Shaping a nanobody against a TusA-related sulfurtransferase

The site on this bacterial TusA-related sulfurtransferase posed a mixed chemical problem. A strand offered backbone hydrogen bonds beside a helix, and greasy side chains lay among charged ones. A binder had to cover the hydrophobic surface without stranding polar groups away from water. Every structure and change in binding described here was predicted, not measured.

The target sequence: MSNSCDADYFLDITSDVCPITFVKTKLKLEKMQVGETLSVRLKGEEPRRNVPESVQELGHLILKLEPEVIAEGVSVFHLLIQKKG

The starting nanobody: QVQLVESGGGSVQAGGSLRLSCAASGKTSELLAMGWFRQAPGKEREGVAALNLLLDKTYYADSVKGRFTVSLDNAKNTVYLQMNSLKPEDTALYYCAASFALYYYVLRPGNYDYWGQGTQVTVSA

Here is the predicted structure of the unmutated complex.
């Protein structure tokens, strides 16, 4: 299992729907220091597109977005964000 | 679960143009990145151009900026590479690649899991 244990923080929003998915992600990022990383576990086509797009609009860096299970049609993804100033 | 088939390679004189095509089939709706790579004899495979399919951004190697254009036809699941002002240095085997993941370094071959067989581009002086 290829986990991202290198992130400074973790947030699981697979049980949430928009706009709560983004709100939780934004609030978590607001508590972090510049340069720290956040791994977000999210589910569904809408959060997969909307959360990364919104985070990028806030000025943060998207380092990686990958499916949780390789070689399967998966609705769960891991998004790695680096907080920027 | 993704198959990629390149076409459009050939021979052309310097200054000419070619358009490469990459037809994708399989689980194409879940792809997050696609790109064009090339390998000249005796050299390592290098990134040429790439598409971030999530955020609709394009990326180019410095050596091809202003001359090459990558584009996507969603209706045909086909990615194109328009190559203009070709130089002998562009001679290489060109590969299409795809990934279900998006990485920061989109022009790195190691970030791609699915590859085509390649199409030869030869540019004579």
């Amino acid at each position: 299992m290829s986990n991202s244990c290198d992130a400074d923080y973790f947030l699981d929003i697979t049980s949430d729907v928009c706009p709560i998915t983004f709100v939780k992600t934004k609030l978590k990022l607001e508590k972090m220091q510049v340069g720290e990383t956040l791994s977000v576990r999210l589910k569904g086509e809408e959060p997969r597109r909307n959360v990364p797009e919104s985070v990028q609009e806030l000025g943060h860096l998207i380092l990686k977005l990958e499916p949780e299970v390789i070689a399967e049609g998966v609705s769960v993804f891991h998004l790695l964000i680096q907080k920027k100033g | 679960q993704v198959q990629l088939v390149e076409s459009g390679g050939g021979s052309v004189q310097a200054g000419g143009s070619l358009r490469l095509s990459c037809a994708a089939s399989g689980k194409t709706s879940e792809l997050l990145a696609m790109g064009w790579f090339r390998q000249a004899p005796g050299k390592e495979r290098e990134g040429v151009a790439a598409l971030n399919l999530l955020l609709d951004k394009t990326y180019y190697a410095d050596s091809v900026k202003g001359r090459f254009t990558v584009s996507l036809d969603n209706a045909k699941n086909t990615v194109y590479l328009q190559m203009n002002s070709l130089k002998p240095e562009d001679t290489a085997l060109y590969y299409c690649a795809a990934s279900f993941a998006l990485y920061y370094y989109v022009l790195r071959p190691g970030n791609y899991d699915y590859w085509g067989q390649g199409t030869q581009v030869t540019v004579s002086a």

Residues are numbered sequentially along each chain, not by an antibody scheme. All changes were in the binder, and each candidate was compared with the parent sequence, the best design up to that point.

Candidate 1 made Y103→T and Y104→V in the CDR3 loop. Y103 had rested against target K64, while Y104 touched target L61 and L63 and shared a backbone hydrogen bond with L63. The predicted complex appeared less stable than the parent's. No reliable binding arrangement emerged, perhaps because shrinking adjacent rings removed too much surface.

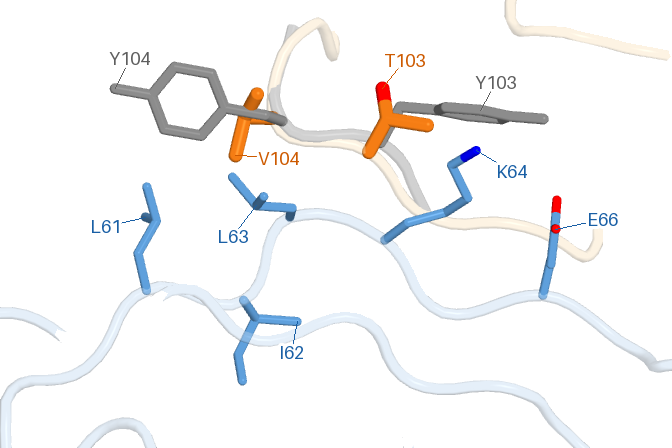
Y103→T and Y104→V near target L61, L63 and K64, with old side chains gray, new ones orange and target residues blue. The close-ups each come from a single predicted structure, whose polar contacts are dashed; the text goes by what most predictions agree on, which may be fewer bonds.

Candidate 2 combined L54→Y in CDR2 with Y103→E. L54 had touched R49 and P52 on the target helix, hydrogen-bonding to R49 through the backbone, and Y103 had covered target K64. Computed binding showed a loss. The model found no dependable pose, so any attraction between glutamate and lysine apparently fell short.

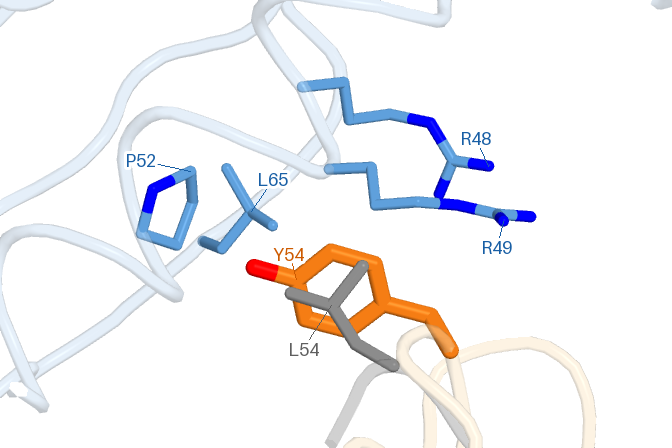
L54→Y beside target R48, R49, P52 and L65.

Candidate 3 carried F100→D and Y104→L, both in CDR3. F100 had grazed target L65 and P67, and Y104 had lain on target L61 and L63. Put simply, the binder was predicted to stick less tightly. Its placement was uncertain, and a new charge near nonpolar residues was one possible cause.

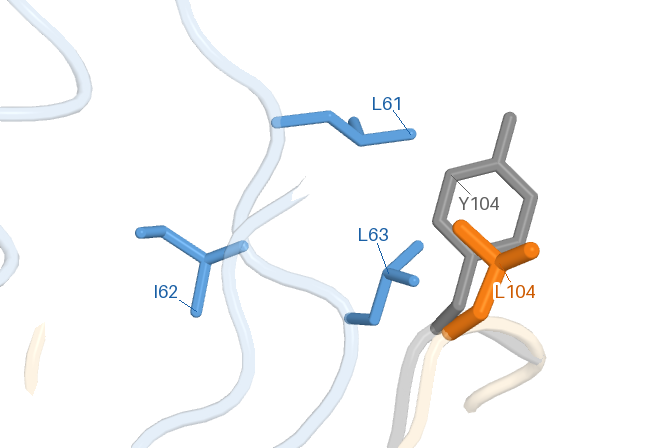
Y104→L near target L61, I62 and L63, with the variant laid onto the parent's pose.

Candidate 4 paired L54→V with Y103→R, replacing the residues against target R49 and P52 and against K64, respectively. The modelled complex looked less stable and had no trustworthy geometry. Arginine beside the target's lysine may have been repelled, though the two changes could not be separated.

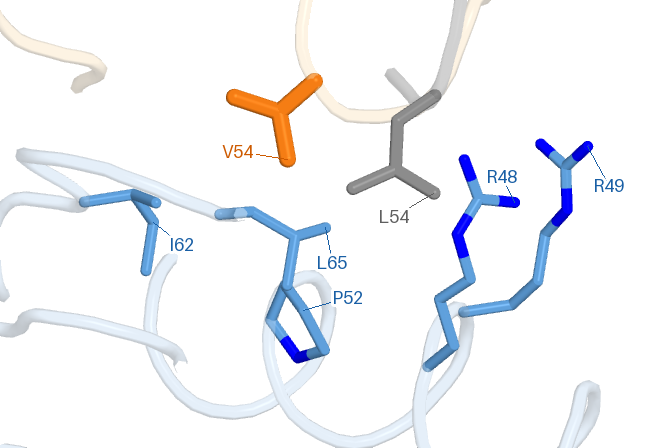
L54→V among target R48, R49, P52, I62 and L65.

Candidate 5 introduced L55→S in CDR2 and A101→N in CDR3, where the old side chains had touched target E53 and E66, respectively. Predicted binding fell, with no convincing pose. Although both neighbours were acidic, the old residues may have suited their carbon stems better than polar replacements did.

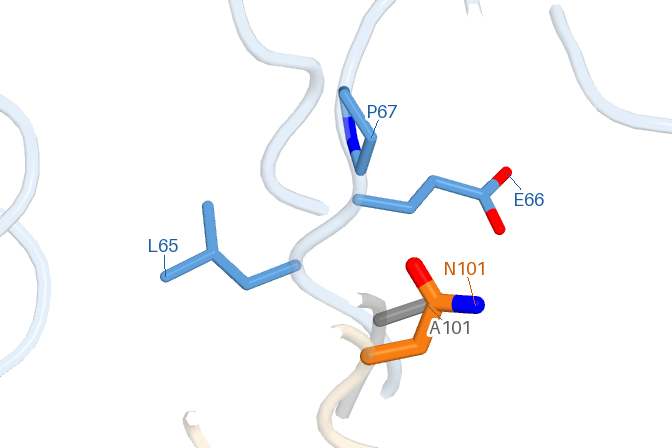
A101→N next to target L65, E66 and P67.

Candidate 6 made K27→T in CDR1 and L102→D in CDR3. K27 had only brushed target E72, while L102 shared a backbone hydrogen bond with target L65. The pair was expected to loosen the binder's hold. The pose was unresolved, but an aspartate near target E66 could have been unwelcome.

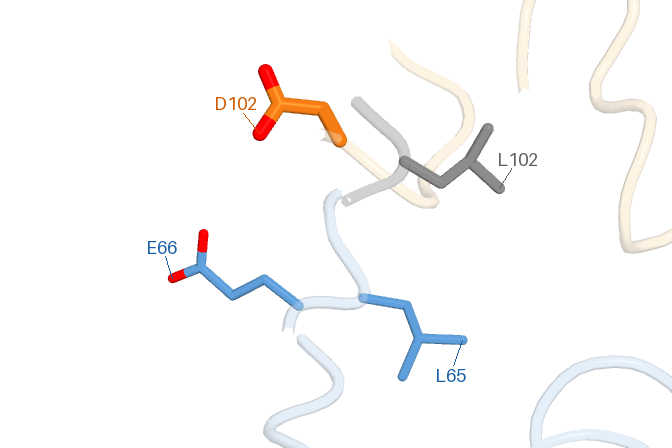
L102→D near target L65 and E66.

Candidate 7 changed only L55→R, at the leucine resting on target E53. The computed complex appeared less stable, and the binder found no settled position. An opposite charge was evidently not enough, suggesting that this spot preferred nonpolar contact.

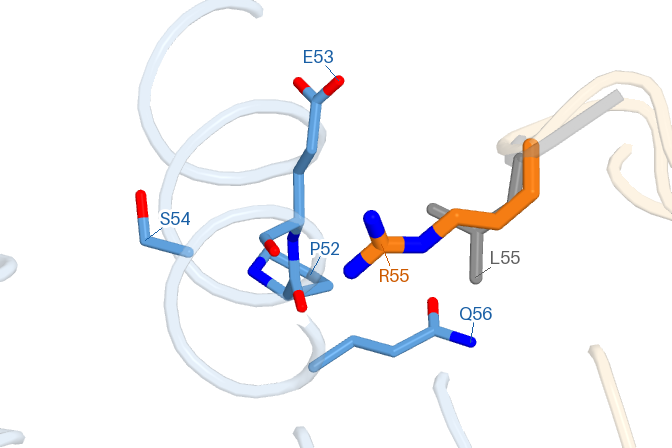
L55→R near target P52, E53 and Q56, with the variant laid onto the parent's pose.

Candidate 8 joined K57→R in CDR2 with L102→Y. K57 had skimmed target Q56, and L102 had bonded to the backbone of target L65. Predicted binding showed a gain, and both changes entered the parent sequence. R57 remained marginal, while Y102 kept the hydrogen bond and reached target I62. That added packing was the likelier explanation, although neither change was tested alone here.

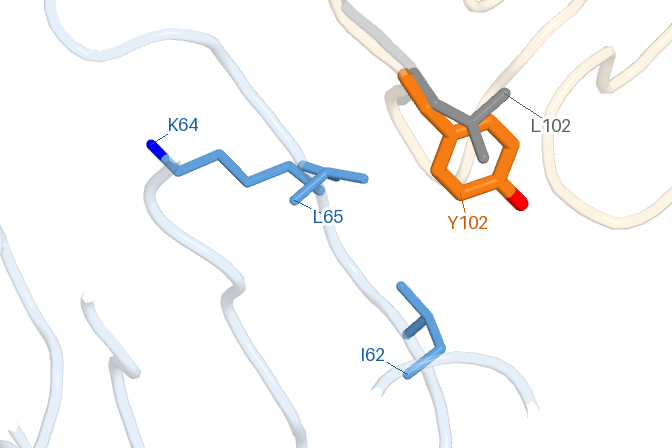
L102→Y against target I62, K64 and L65.

Candidate 9 tried L53→Y in CDR2 and F100→G. L53 had no consistent target contact, and F100 lightly touched target L65, P67 and I70. In the prediction, the binder stuck less tightly. Y53 grazed target R49 and Y103 picked up target E66, but G100 retained only a faint touch on P67. Glycine may have cost both surface and loop rigidity.

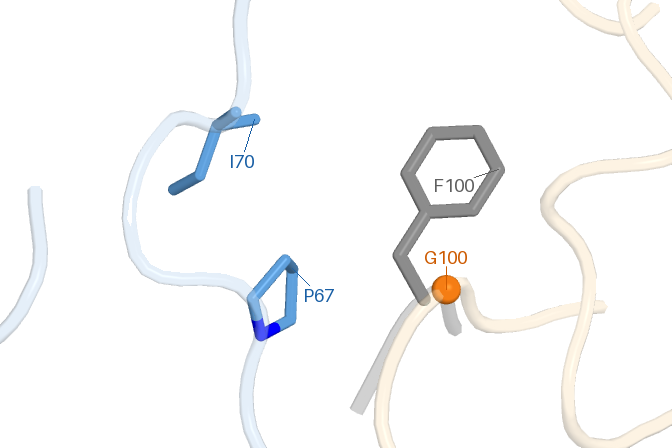
F100→G near target P67 and I70.

Candidate 10 made the single change L55→W, where leucine now lay against target P52, E53 and Q56. The modelled complex appeared more stable, and the change was kept. Tryptophan touched P52 and Q56 and extended to target I62, although its position's E53 contact and L54's contact with P52 lapsed. The broad ring probably helped by spanning helix and strand.

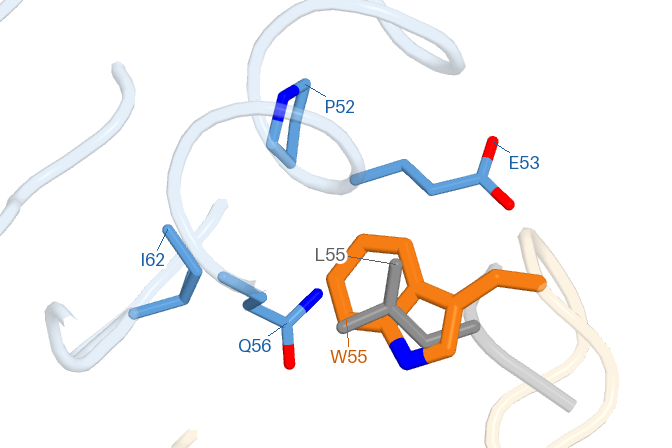
L55→W among target P52, E53, Q56 and I62.

Candidate 11 combined L54→V and Y104→V. L54 had been touching target R48 and R49, and Y104 target L61 and L63. Computed binding showed a large gain, and both valines were carried forward. V54 added target L65 and a backbone hydrogen bond to R49, while V104 preserved the tyrosine's contacts, backbone bond included. Binder L32 reached target F77, W55 regained target E53, and binder D56 formed a salt bridge with target R49. The compact side chains may have let the surfaces seat better. Each had appeared in a losing candidate, but on an earlier parent and alongside a replacement of Y103.

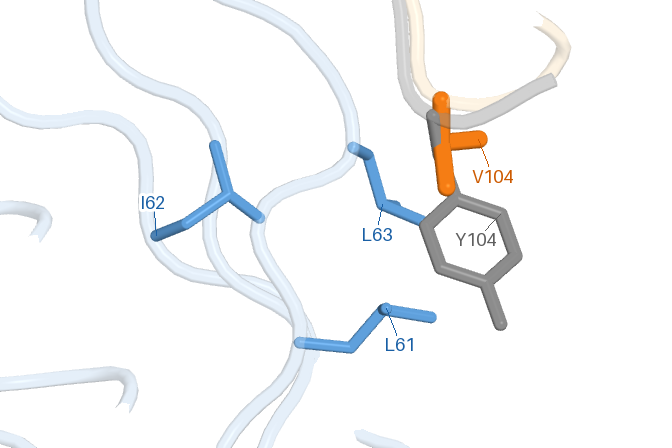
Y104→V beside target L61, I62 and L63.

Candidate 12 reverted Y102→L, removing the ring that lay on target I62 and K64 beside the backbone bond to L65. This alone was predicted to make the binder stick far less tightly, and no reliable pose remained. Leucine could offer the same backbone atoms, so the ring's reach was probably what mattered.

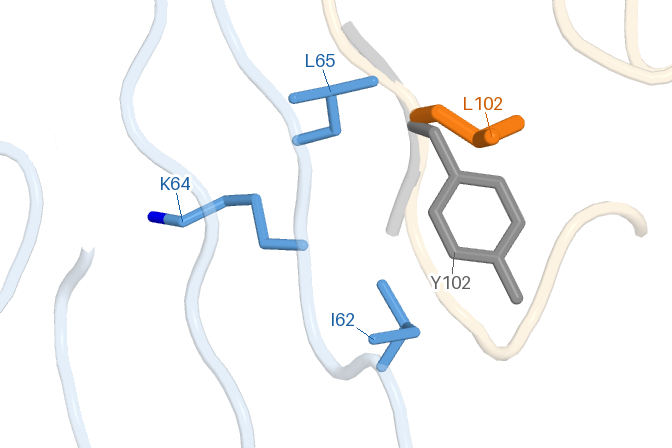
Y102→L near target I62, K64 and L65.

Candidate 13 made F100→R and Y102→V. F100 had been resting on target I70, and Y102 on target I62 and K64. The predicted complex appeared far less stable, with no credible arrangement. Losing Y102 might have been enough, leaving the arginine's share unknown.

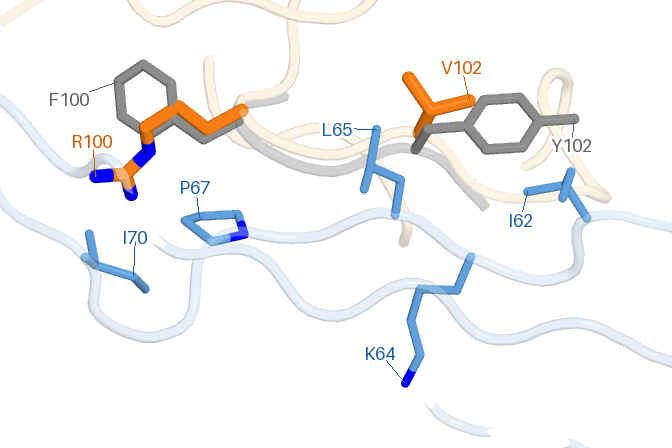
F100→R and Y102→V near target I62, K64, L65, P67 and I70.

Candidate 14 paired W55→F with R57→N. W55 had covered target P52, E53, Q56 and I62, while R57 just brushed Q56. Modelled binding showed a loss. Both replacements kept those partners, but V54 lost its packing on target R49 and Y102 lost target K64. The smaller ring may have subtly shifted the fit.

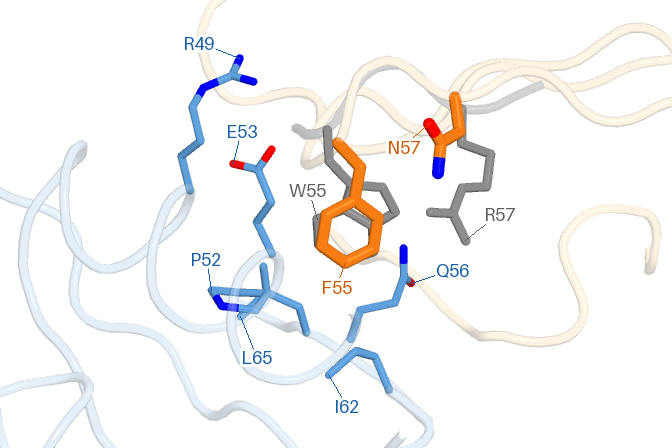
W55→F and R57→N near target P52, E53, Q56 and I62.

Candidate 15 introduced Y105→D and D113→A, at CDR3 positions with no steady target contact. The binder was predicted to stick more tightly, and this became the parent sequence. Neither new residue engaged the target, though Y103 gained packing on target E66. The contacts left the gain largely unexplained; an effect on loop shape was possible.

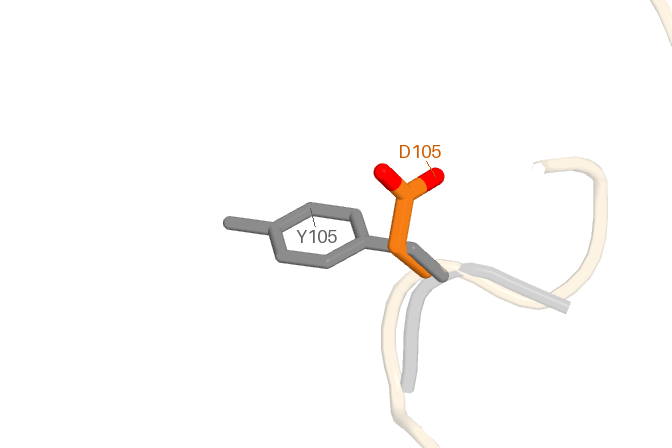
Y105→D, with no target residue close enough to be drawn.

Candidate 16 combined W55→F and Y102→L, at the two rings that met target I62. The computed complex appeared far less stable. Neither replacement reached I62, and L102 kept only its backbone bond to target L65. V54 also lost target R48 and R49, and Y103 lost target E66, suggesting that the larger rings had steadied both loops.

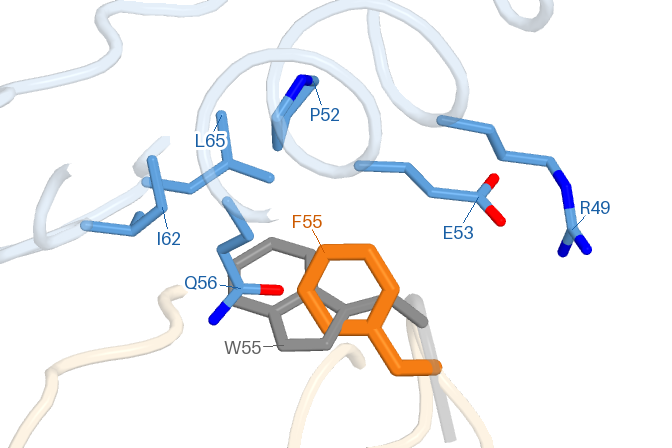
W55→F near target P52, E53, Q56 and I62.

Candidate 17 made W55→F and V104→R. W55 had spanned the target helix and I62, and V104 had sat on target L61 and L63. Predicted binding showed a large loss. Both new residues kept their contacts, but V54 lost target R48 and R49. Since W55→F had accompanied a smaller loss in candidate 14, a charge against the leucines probably added to the cost.

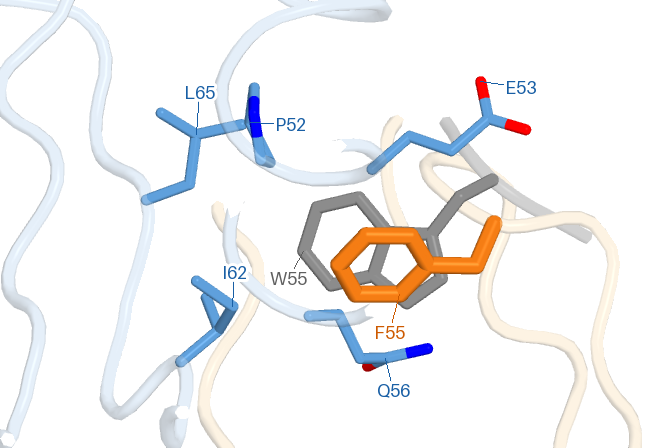
W55→F beside target P52, E53, Q56, I62 and L65.

Candidate 18 changed only V104→T, at the valine against target L61 and L63. Put simply, the binder was predicted to stick far less tightly. Threonine kept the packing and backbone bond with L63 but lost L61, and V54 slipped off target R49. Threonine resembles valine in shape, so the likely problem was a hydroxyl replacing a methyl on a greasy patch.

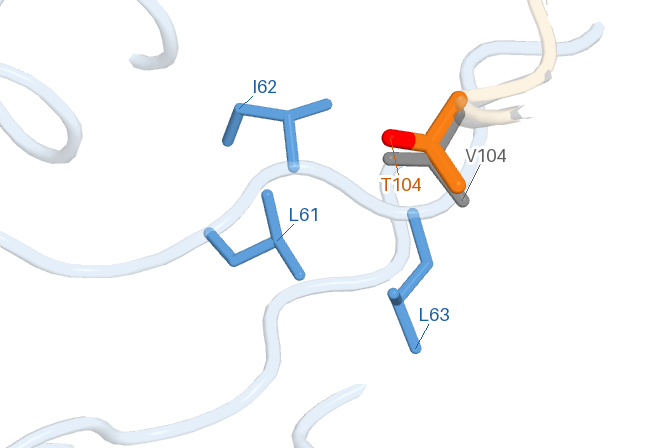
V104→T beside target L61, I62 and L63.

The best design overall was candidate 15, predicted to bind far better than the start. It carried L54→V, L55→W, K57→R, L102→Y, Y104→V, Y105→D and D113→A.

The final sequence: QVQLVESGGGSVQAGGSLRLSCAASGKTSELLAMGWFRQAPGKEREGVAALNLVWDRTYYADSVKGRFTVSLDNAKNTVYLQMNSLKPEDTALYYCAASFAYYVDVLRPGNYAYWGQGTQVTVSA

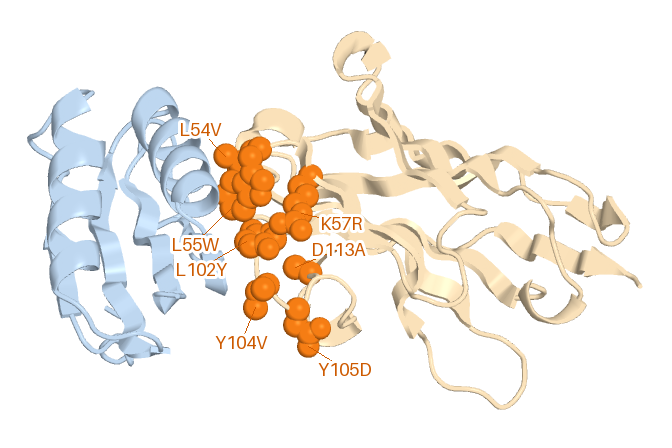
The whole final complex, with the target pale blue, the binder pale orange and side chains that differ from the start as orange spheres.

For this target, the predictions favored a CDR3 held along the strand by backbone hydrogen bonds from binder 102 to target L65 and from binder 104 to target L63. Position 102 wanted a tyrosine ring reaching target I62 and K64, and 104 a nonpolar side chain, with compact valine in the best design. Y103, on target K64 and E66, and F100, on target I70, looked worth keeping, though they were only ever replaced in pairs of changes.

On the helix side, the predictions favored tryptophan at binder 55, bridging target P52, E53 and Q56 to I62, and accommodated valine at 54 against target R48, R49 and L65. Binder L32 completed the cover on target L65 and F77. They argued against shrinking the rings at 55 and 102, putting polar groups at 104, and trading nonpolar packing for a charge merely because an opposite charge lay nearby.